# A nanobody against the Bacillota L7Ae-like protein

The target is the 50S ribosomal protein L7Ae-like protein from Bacillota.

Target sequence: MPHRLDKSQKVVGAKQTLKAIEAGEAELVYLAQNADEHVTGPIRRECEANGIDIVEVETMTELGKACSIEVGAAVATVIKPTFS

Starting nanobody, numbered sequentially along the chain: QVQLQESGGGLVQAGGSLRLSCAASGGTSSLIVMAWFRQAPGKAREFAAGIPLQIGLLDYEDSVKGRFTISRDNAKNTMYLQMNSLKPEDTAVYYCAAIARSRIARVRDASDYNYWGKGTQVTVSS

This is the structural model for those sequences.
Amino acid sequence: MPHRLDKSQKVVGAKQTLKAIEAGEAELVYLAQNADEHVTGPIRRECEANGIDIVEVETMTELGKACSIEVGAAVATVIKPTFS
Amino acid sequence: QVQLQESGGGLVQAGGSLRLSCAASGGTSSLIVMAWFRQAPGKAREFAAGIPLQIGLLDYEDSVKGRFTISRDNAKNTMYLQMNSLKPEDTAVYYCAAIARSRIARVRDASDYNYWGKGTQVTVSS
């Protein structure tokens, strides 16, 4: 099955993103600009505190589509590659 | 030092098609977003289409959605813009742009883009 993100793993949602940040696993965080600040605000603060870069996209609908889900997504996070 | 070079612009009649290319060279591994902006005569530069490079998202401004298709060839570090059903309103200089090494990168905000090409003229006649 082809992947738009070559070999990269991702997690979707604020809970999974916060866990990835706490574990030092987050490479890059995507936020939807039309998402509720109550959802995205804590993520922004954690990213700033941990030196994690943020890409802002316009809508939850488009971010959800990029994650191959039919519902919108407020947050999605690219996971650092594992070594072998 | 990322360098961006556009090609593929020209004169075309309304209803026609053009394919723009943007070749990226230099320190391209740091890039996180690539996009096309355009500037019509007497108007501000505006976002047309963008592609965040780590996720499969294709972002289009409403006026081009359904007519333009952005894509990227990772092996060649080249981004494309296929422009179909062109209208006189699409007449503009089209700029390739990229964001690298940014705490926050807003895909539609031109002020967040670190690298810009020189632009390629697209003219659509009636």
């Amino acid at each position: 099955m082809p992947h738009r993100l070559d070999k990269s793993q991702k997690v979707v949602g604020a809970k999974q993103t916060l866990k990835a940040i706490e574990a030092g696993e987050a490479e890059l965080v995507y936020l939807a600009q039309n998402a509720d600040e109550h959802v995205t605000g804590p993520i922004r603060r954690e990213c700033e505190a941990n030196g994690i870069d943020i890409v802002e996209v316009e809508t939850m609908t488009e971010l959800g589509k990029a994650c191959s889900i039919e519902v919108g997504a407020a947050v999605a996070t690219v996971i650092k590659p594992t070594f072998s | 030092q990322v360098q961006l070079q556009e090609s593929g612009g020209g004169l075309v009649q309304a209803g026609g098609s053009l394919r723009l290319s943007c070749a990226a060279s230099g320190g391209t591994s740091s890039l996180i977003v690539m996009a096309w902006f355009r500037q019509a005569p007497g108007k501000a530069r505006e976002f047309a289409a963008g592609i965040p490079l780590q996720i499969g998202l294709l972002d289009y401004e409403d006026s081009v959605k359904g007519r333009f298709t952005i894509s990227r060839d990772n092996a060649k570090n080249t981004m494309y813009l296929q422009m179909n059903s062109l209208k006189p309103e699409d007449t503009a200089v089209y700029y390739c742009a990229a964001i690298a090494r940014s705490r926050i990168a807003r895909v539609r905000d031109a002020s967040d883009y670190n690298y810009w090409g020189k632009g390629t003229q697209v003219t659509v006649s009636s």

All structures and outcomes here are computed, so statements about binding describe the predicted quality of an interface, untested by experiment.

## CDR2 and the CDR3 strand

The first mutant is I55->M + L57->F, in CDR2. Binder I55 rests on target Y30 and A66, and binder L57 on target V57, E62, L63 and A66. The pair is computed to be unfavorable, leaving the starting design as the incumbent. The methionine trades target A66 for K10, the phenylalanine loses target L63, and binder Q54 leaves target Y30. The original branched side chains probably fit this patch more closely.

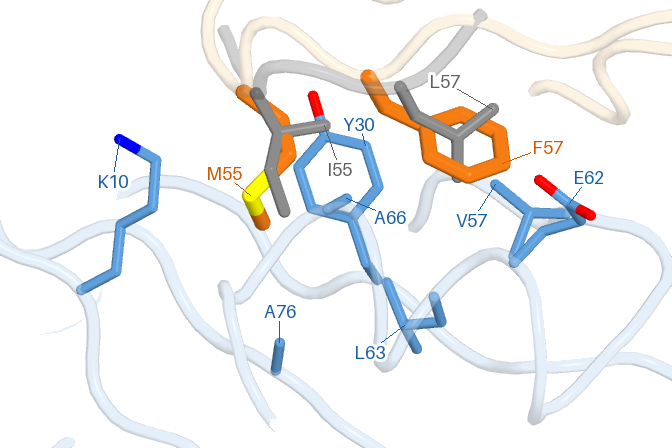
I55->M + L57->F near target Y30, L63 and A66, with old side chains gray, new ones orange and target residues blue. These views use one predicted model apiece and draw its polar contacts as dashes; the text goes by what most predictions agree on, which may be fewer bonds.

R103->V + R108->N replaces two CDR3 arginines. Binder R103 hydrogen-bonds to the backbone of target G51 and forms a salt bridge with target D53, while binder R108 pairs with target E58. The calculation disfavors this mutant. The valine keeps only the backbone bond to target I54, and the asparagine hydrogen-bonds to target Q33 and E58. Losing both salt bridges on an acidic surface is the likely cost.

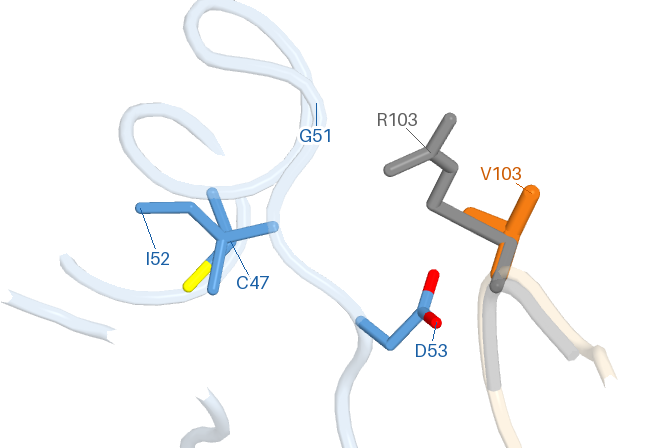
R103->V beside target G51, I52 and D53.

In I104->S + A105->S, the old isoleucine lies against target E56, and the alanine touches target V55 while pairing its backbone with target I54 and E56. The mutant is predicted to be advantageous and becomes the incumbent. Binder S104 only grazes the target and S105 keeps the pairing. Elsewhere, binder I32 gains target L28 and V55, and binder R106 forms a salt bridge with target E56, so the loops may settle better as a whole.

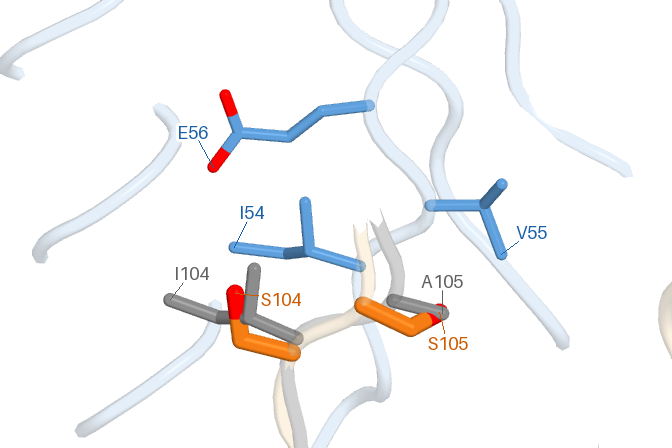
I104->S + A105->S along target I54, V55 and E56.

P52->G + L57->I alters the proline on target Y30 and the leucine spanning target V57, E62, L63 and A66. This is a poorer predicted binder than the incumbent. The glycine hardly reaches Y30, the isoleucine gains it but leaves target V57 and E62, and binder I55 loses target A66. A looser loop or the altered branching could be responsible.

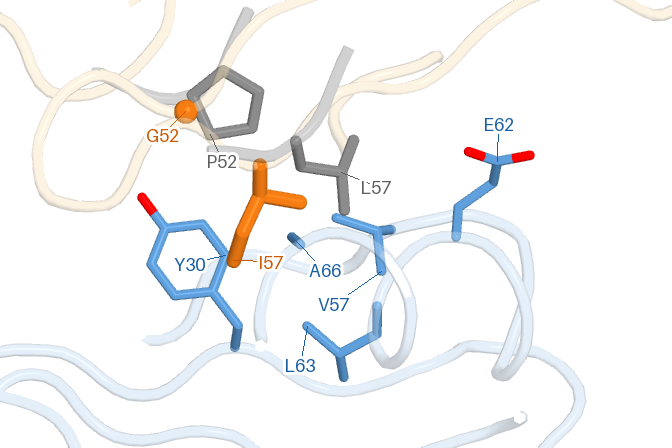
P52->G + L57->I with target Y30, V57, L63 and A66.

G56->D + V107->Y changes a CDR2 glycine that skims target A66 and a CDR3 valine whose backbone pairs with target E56. It is predicted to be severely damaging. No reliable binding mode emerges, so there are no new contacts to read. The aspartate may strain the loop, or the tyrosine may crowd the paired strands.

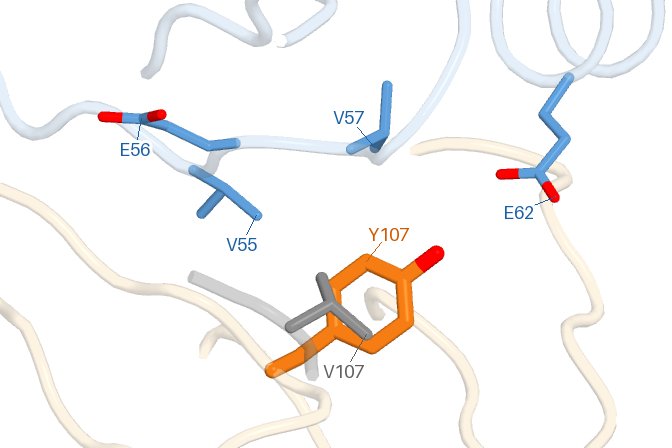
V107->Y near target V55, E56, V57 and E62.

Next comes L53->F + I55->S. Binder L53 just brushes target Y30, whereas binder I55 now contacts target K10, Y30 and A66. The calculation strongly disfavors the pair and cannot place the nanobody with confidence. Stripping hydrophobic cover from Y30 is a plausible cause, though the added phenylalanine may contribute.

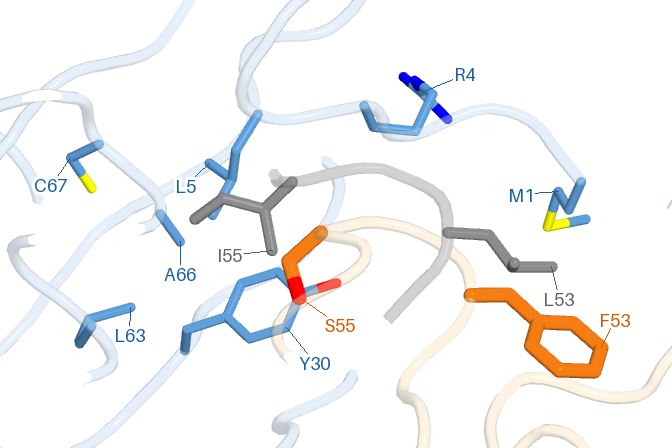
L53->F + I55->S with target L5, Y30 and A66.

Q54->S + S104->Y changes two lightly engaged residues: the glutamine near target S8, K10, E27, Y30 and V78, and the serine near target I54 and E56. It is predicted to be tolerated, without displacing the incumbent. The new serine hydrogen-bonds to target Y30, and the tyrosine lies on target I54 and E56, bonding to R44 and E56. These gains may be offset as binder I32 leaves target L28 and binder R106 loses its salt bridge.

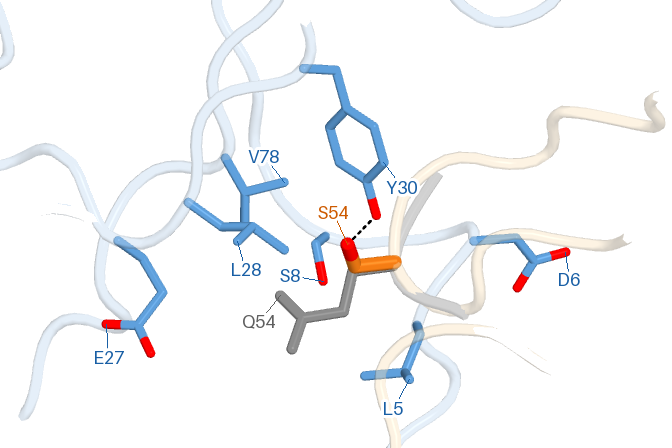
Q54->S among target S8, E27, L28, Y30 and V78.

With L57->V + S105->Y, the changes fall on the leucine over target V57, E62, L63 and A66 and the serine paired with target I54 and E56. The result is computed to be highly unfavorable. Yet the valine keeps its partners and adds target Y30, while the tyrosine keeps the pairing and lies along target D53 to V55. Binder R103 does lose target G51, and binder I32 loses target V55, but CDR2 gains further contacts. The contacts do not explain so large a drop.

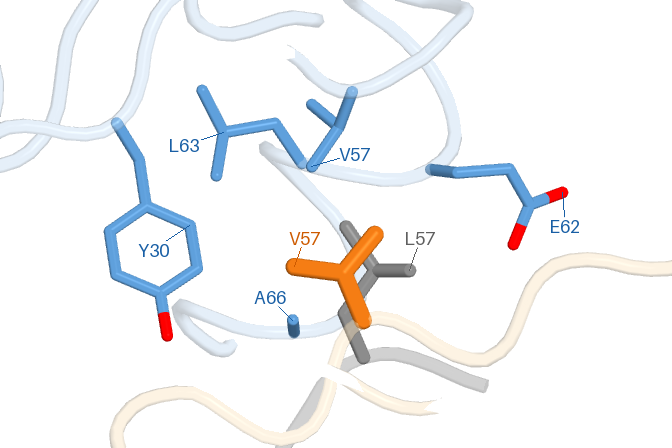
Binder L57->V facing target Y30, V57, E62, L63 and A66.

L58->F + S104->T starts from marginal contacts, the leucine with target E62 and the serine with target I54 and E56. Predicted binding is essentially unchanged, and the incumbent stays. The phenylalanine remains peripheral, and the threonine sits more closely on the serine's two neighbors, apparently to little effect.

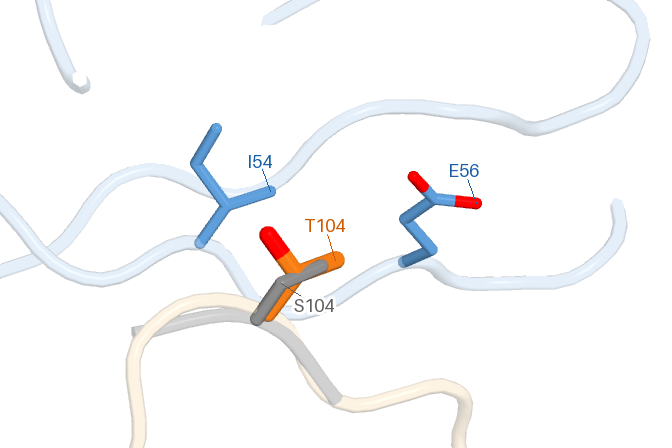
S104->T next to target I54 and E56.

R103->I + S105->Y replaces the arginine that engages target G51, D53 and I54, along with the serine paired to target I54 and E56. The mutant is a far poorer predicted binder, with no dependable placement on the target. Both mutants carrying Y105 fare very badly, which suggests that a large ring is unwelcome there, although neither tests it alone.

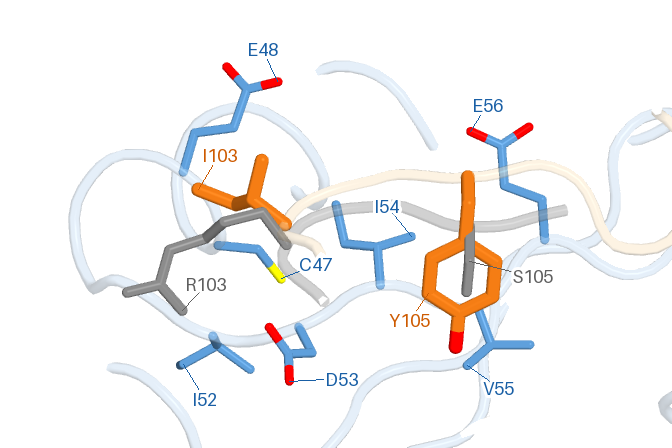
R103->I + S105->Y along target I52 through E56.

In S104->F + N114->S, the serine lightly touches target I54 and E56, and the asparagine, later in CDR3, has no lasting target contact. The calculation favors this mutant, making it the incumbent. Binder F104 lies against both target residues, while binder S114 stays unengaged. The ring's packing is the likelier explanation, but it is not isolated, and tyrosine and threonine reach the same residues in earlier pairs without a net gain.

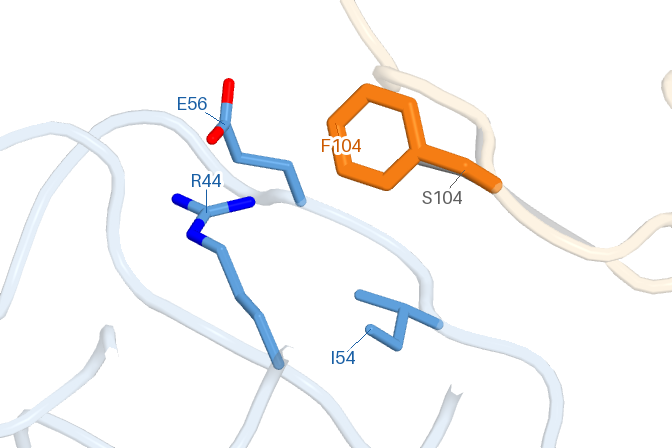
S104->F beside target R44, I54 and E56.

## The hydrophobic patch and its surroundings

L57->Y + V107->W puts aromatics in place of the leucine on target V57, E62, L63 and A66 and the valine backbone-bonded to target E56. It is computed to be very unfavorable, and no convincing complex forms. Crowding is a reasonable guess, since every mutant with a ring at either position has lost ground.

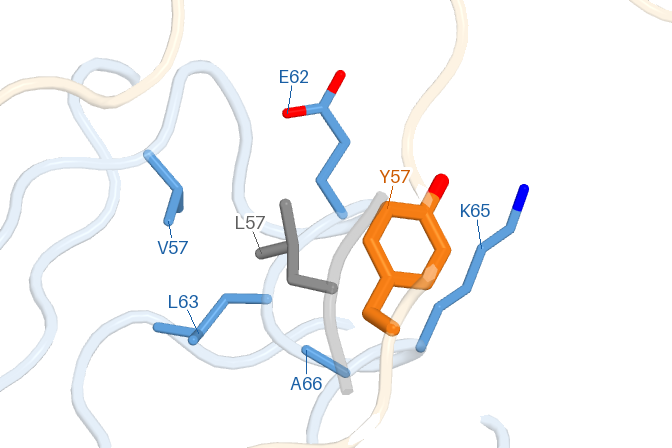
L57->Y against target V57, E62, L63 and A66.

P52->A + Q54->E changes the proline on target Y30 and the glutamine, which now leans on target L28. This is a better predicted binder and takes over as incumbent. The alanine holds Y30, as glycine scarcely did, while the glutamate only skirts target L5, S8, L28, Y30 and V78. Binder R103 gains a backbone hydrogen bond to target D53, but binder I55 loses target K10 and binder D59 nears the like-charged target E58. These mixed shifts offer no clear reason for the gain.

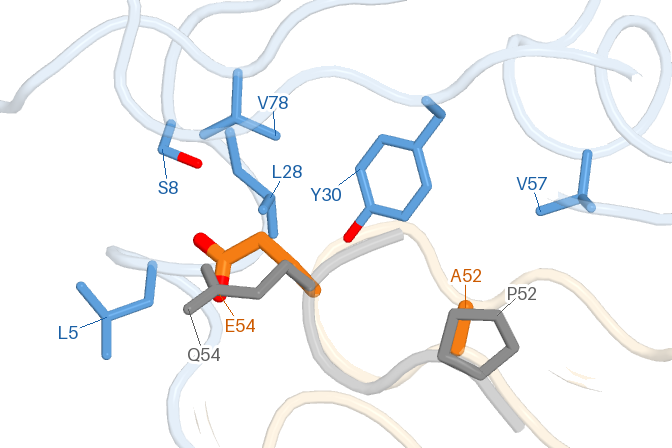
P52->A + Q54->E near target L5, L28, Y30 and V78.

D109->N + S114->N involves two CDR3 residues with no persistent target contact. The pair is predicted to be tolerated and is not carried forward. Neither asparagine engages the target. Restoring N114 at no apparent cost supports the idea that F104 supplied the earlier gain.

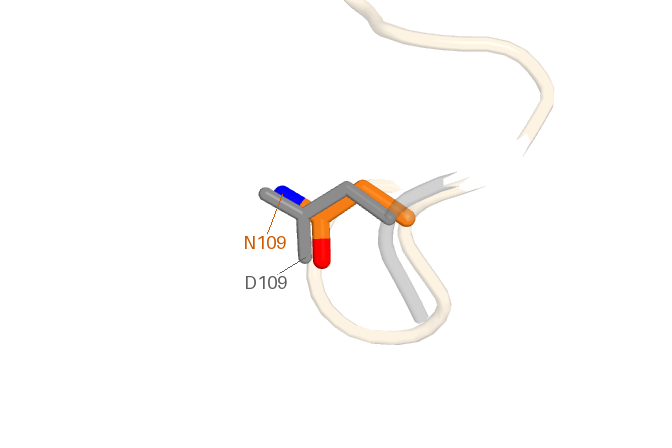
D109->N, with no target residue close enough to draw.

In E54->F + R103->K, the glutamate sits loosely by target L5, L28 and their neighbors, and the arginine touches target G51 and makes backbone hydrogen bonds with target D53 and I54. The calculation is indifferent, so the incumbent stands. The phenylalanine nestles against target L5, L28 and V78, while the lysine retains only the I54 bond. A hydrophobic gain may cancel a loss in CDR3, or both may matter little.

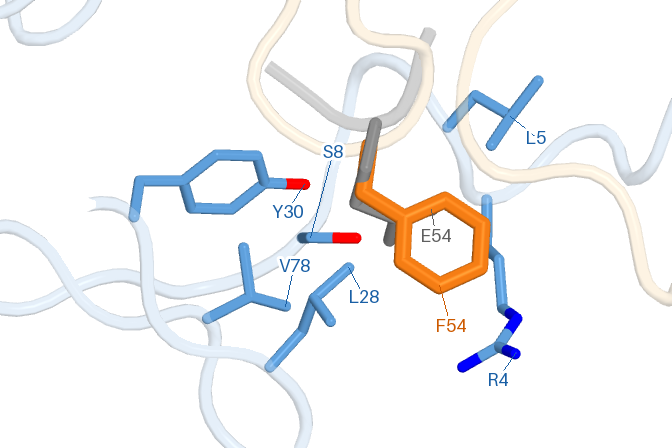
E54->F among target L5, L28, Y30 and V78.

## The acidic edge

D59->Y + R101->N removes an aspartate close to target E58 and an arginine that forms salt bridges with target E27 and D53 and bonds to the E27 backbone. It is predicted to be heavily damaging. No trustworthy pose remains. Losing the arginine's network probably outweighs any relief of charge repulsion, though the tyrosine could itself be disruptive.

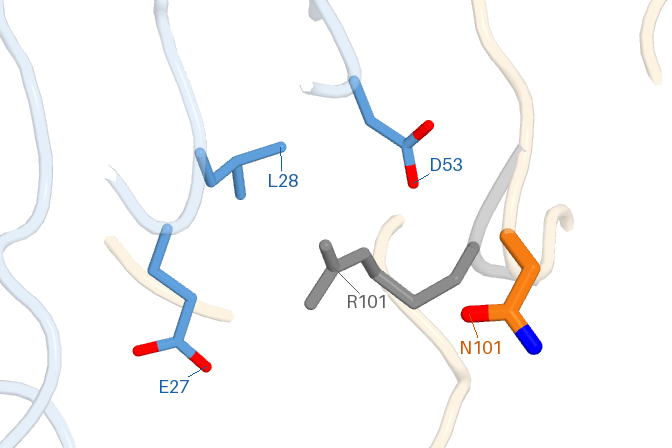
R101->N beside target E27, L28 and D53.

S102->I + F104->Y changes a serine that grazes target D53 and I54 and the phenylalanine on target I54 and E56. It is computed to be neutral, and the incumbent is kept. The isoleucine stays marginal, while the tyrosine preserves the packing and hydrogen-bonds to target R44 and E56. Binder T28 and N77 reach target M1, and binder R103 loses its bond to target D53. The new hydrogen bonds may do little more than replace bonds to water.

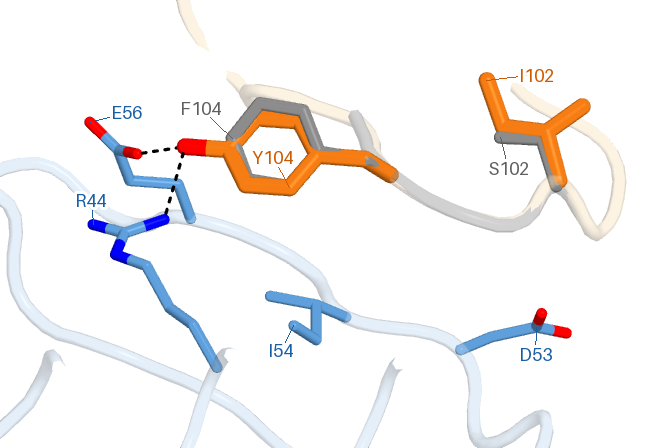
S102->I + F104->Y with target R44, D53, I54 and E56.

## The whole interface

The best design carries P52->A + Q54->E + I104->F + A105->S + N114->S. It is a far better predicted binder than the start, with a confidently modelled interface.

Its sequence: QVQLQESGGGLVQAGGSLRLSCAASGGTSSLIVMAWFRQAPGKAREFAAGIALEIGLLDYEDSVKGRFTISRDNAKNTMYLQMNSLKPEDTAVYYCAAIARSRFSRVRDASDYSYWGKGTQVTVSS

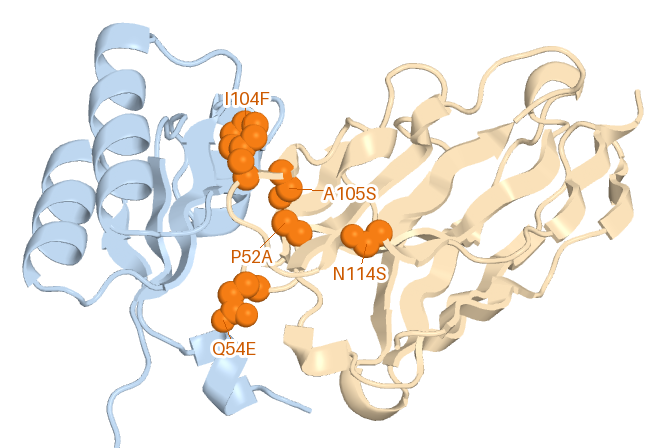
The final complex, with the target pale blue, the binder pale orange and side chains that differ from the start as orange spheres.

The predictions favor a CDR3 that runs along the target's strand, with binder residues 103, 105 and 107 pairing backbone to backbone with target I54 and E56. They prefer a small residue at binder 105 and a compact valine at 107, while 104 takes phenylalanine or tyrosine. Arginines suit the surrounding acids, notably binder R101 at target E27 and D53 and binder R106 at target E56. Lysine appears tolerated at binder 103.

Over target L28, Y30, V55, L63 and A66, the calculation favors aliphatic side chains: binder I32, A52, I55 and L57. Binder 54 accepts varied chemistry, and 58, 102, 109 and 114 seem to matter little. Because the changes come in pairs, each warning is an inference, but the predictions argue against rings at binder 105 or 107, replacing I55 or L57, and removing the positive charge at 101 or 103.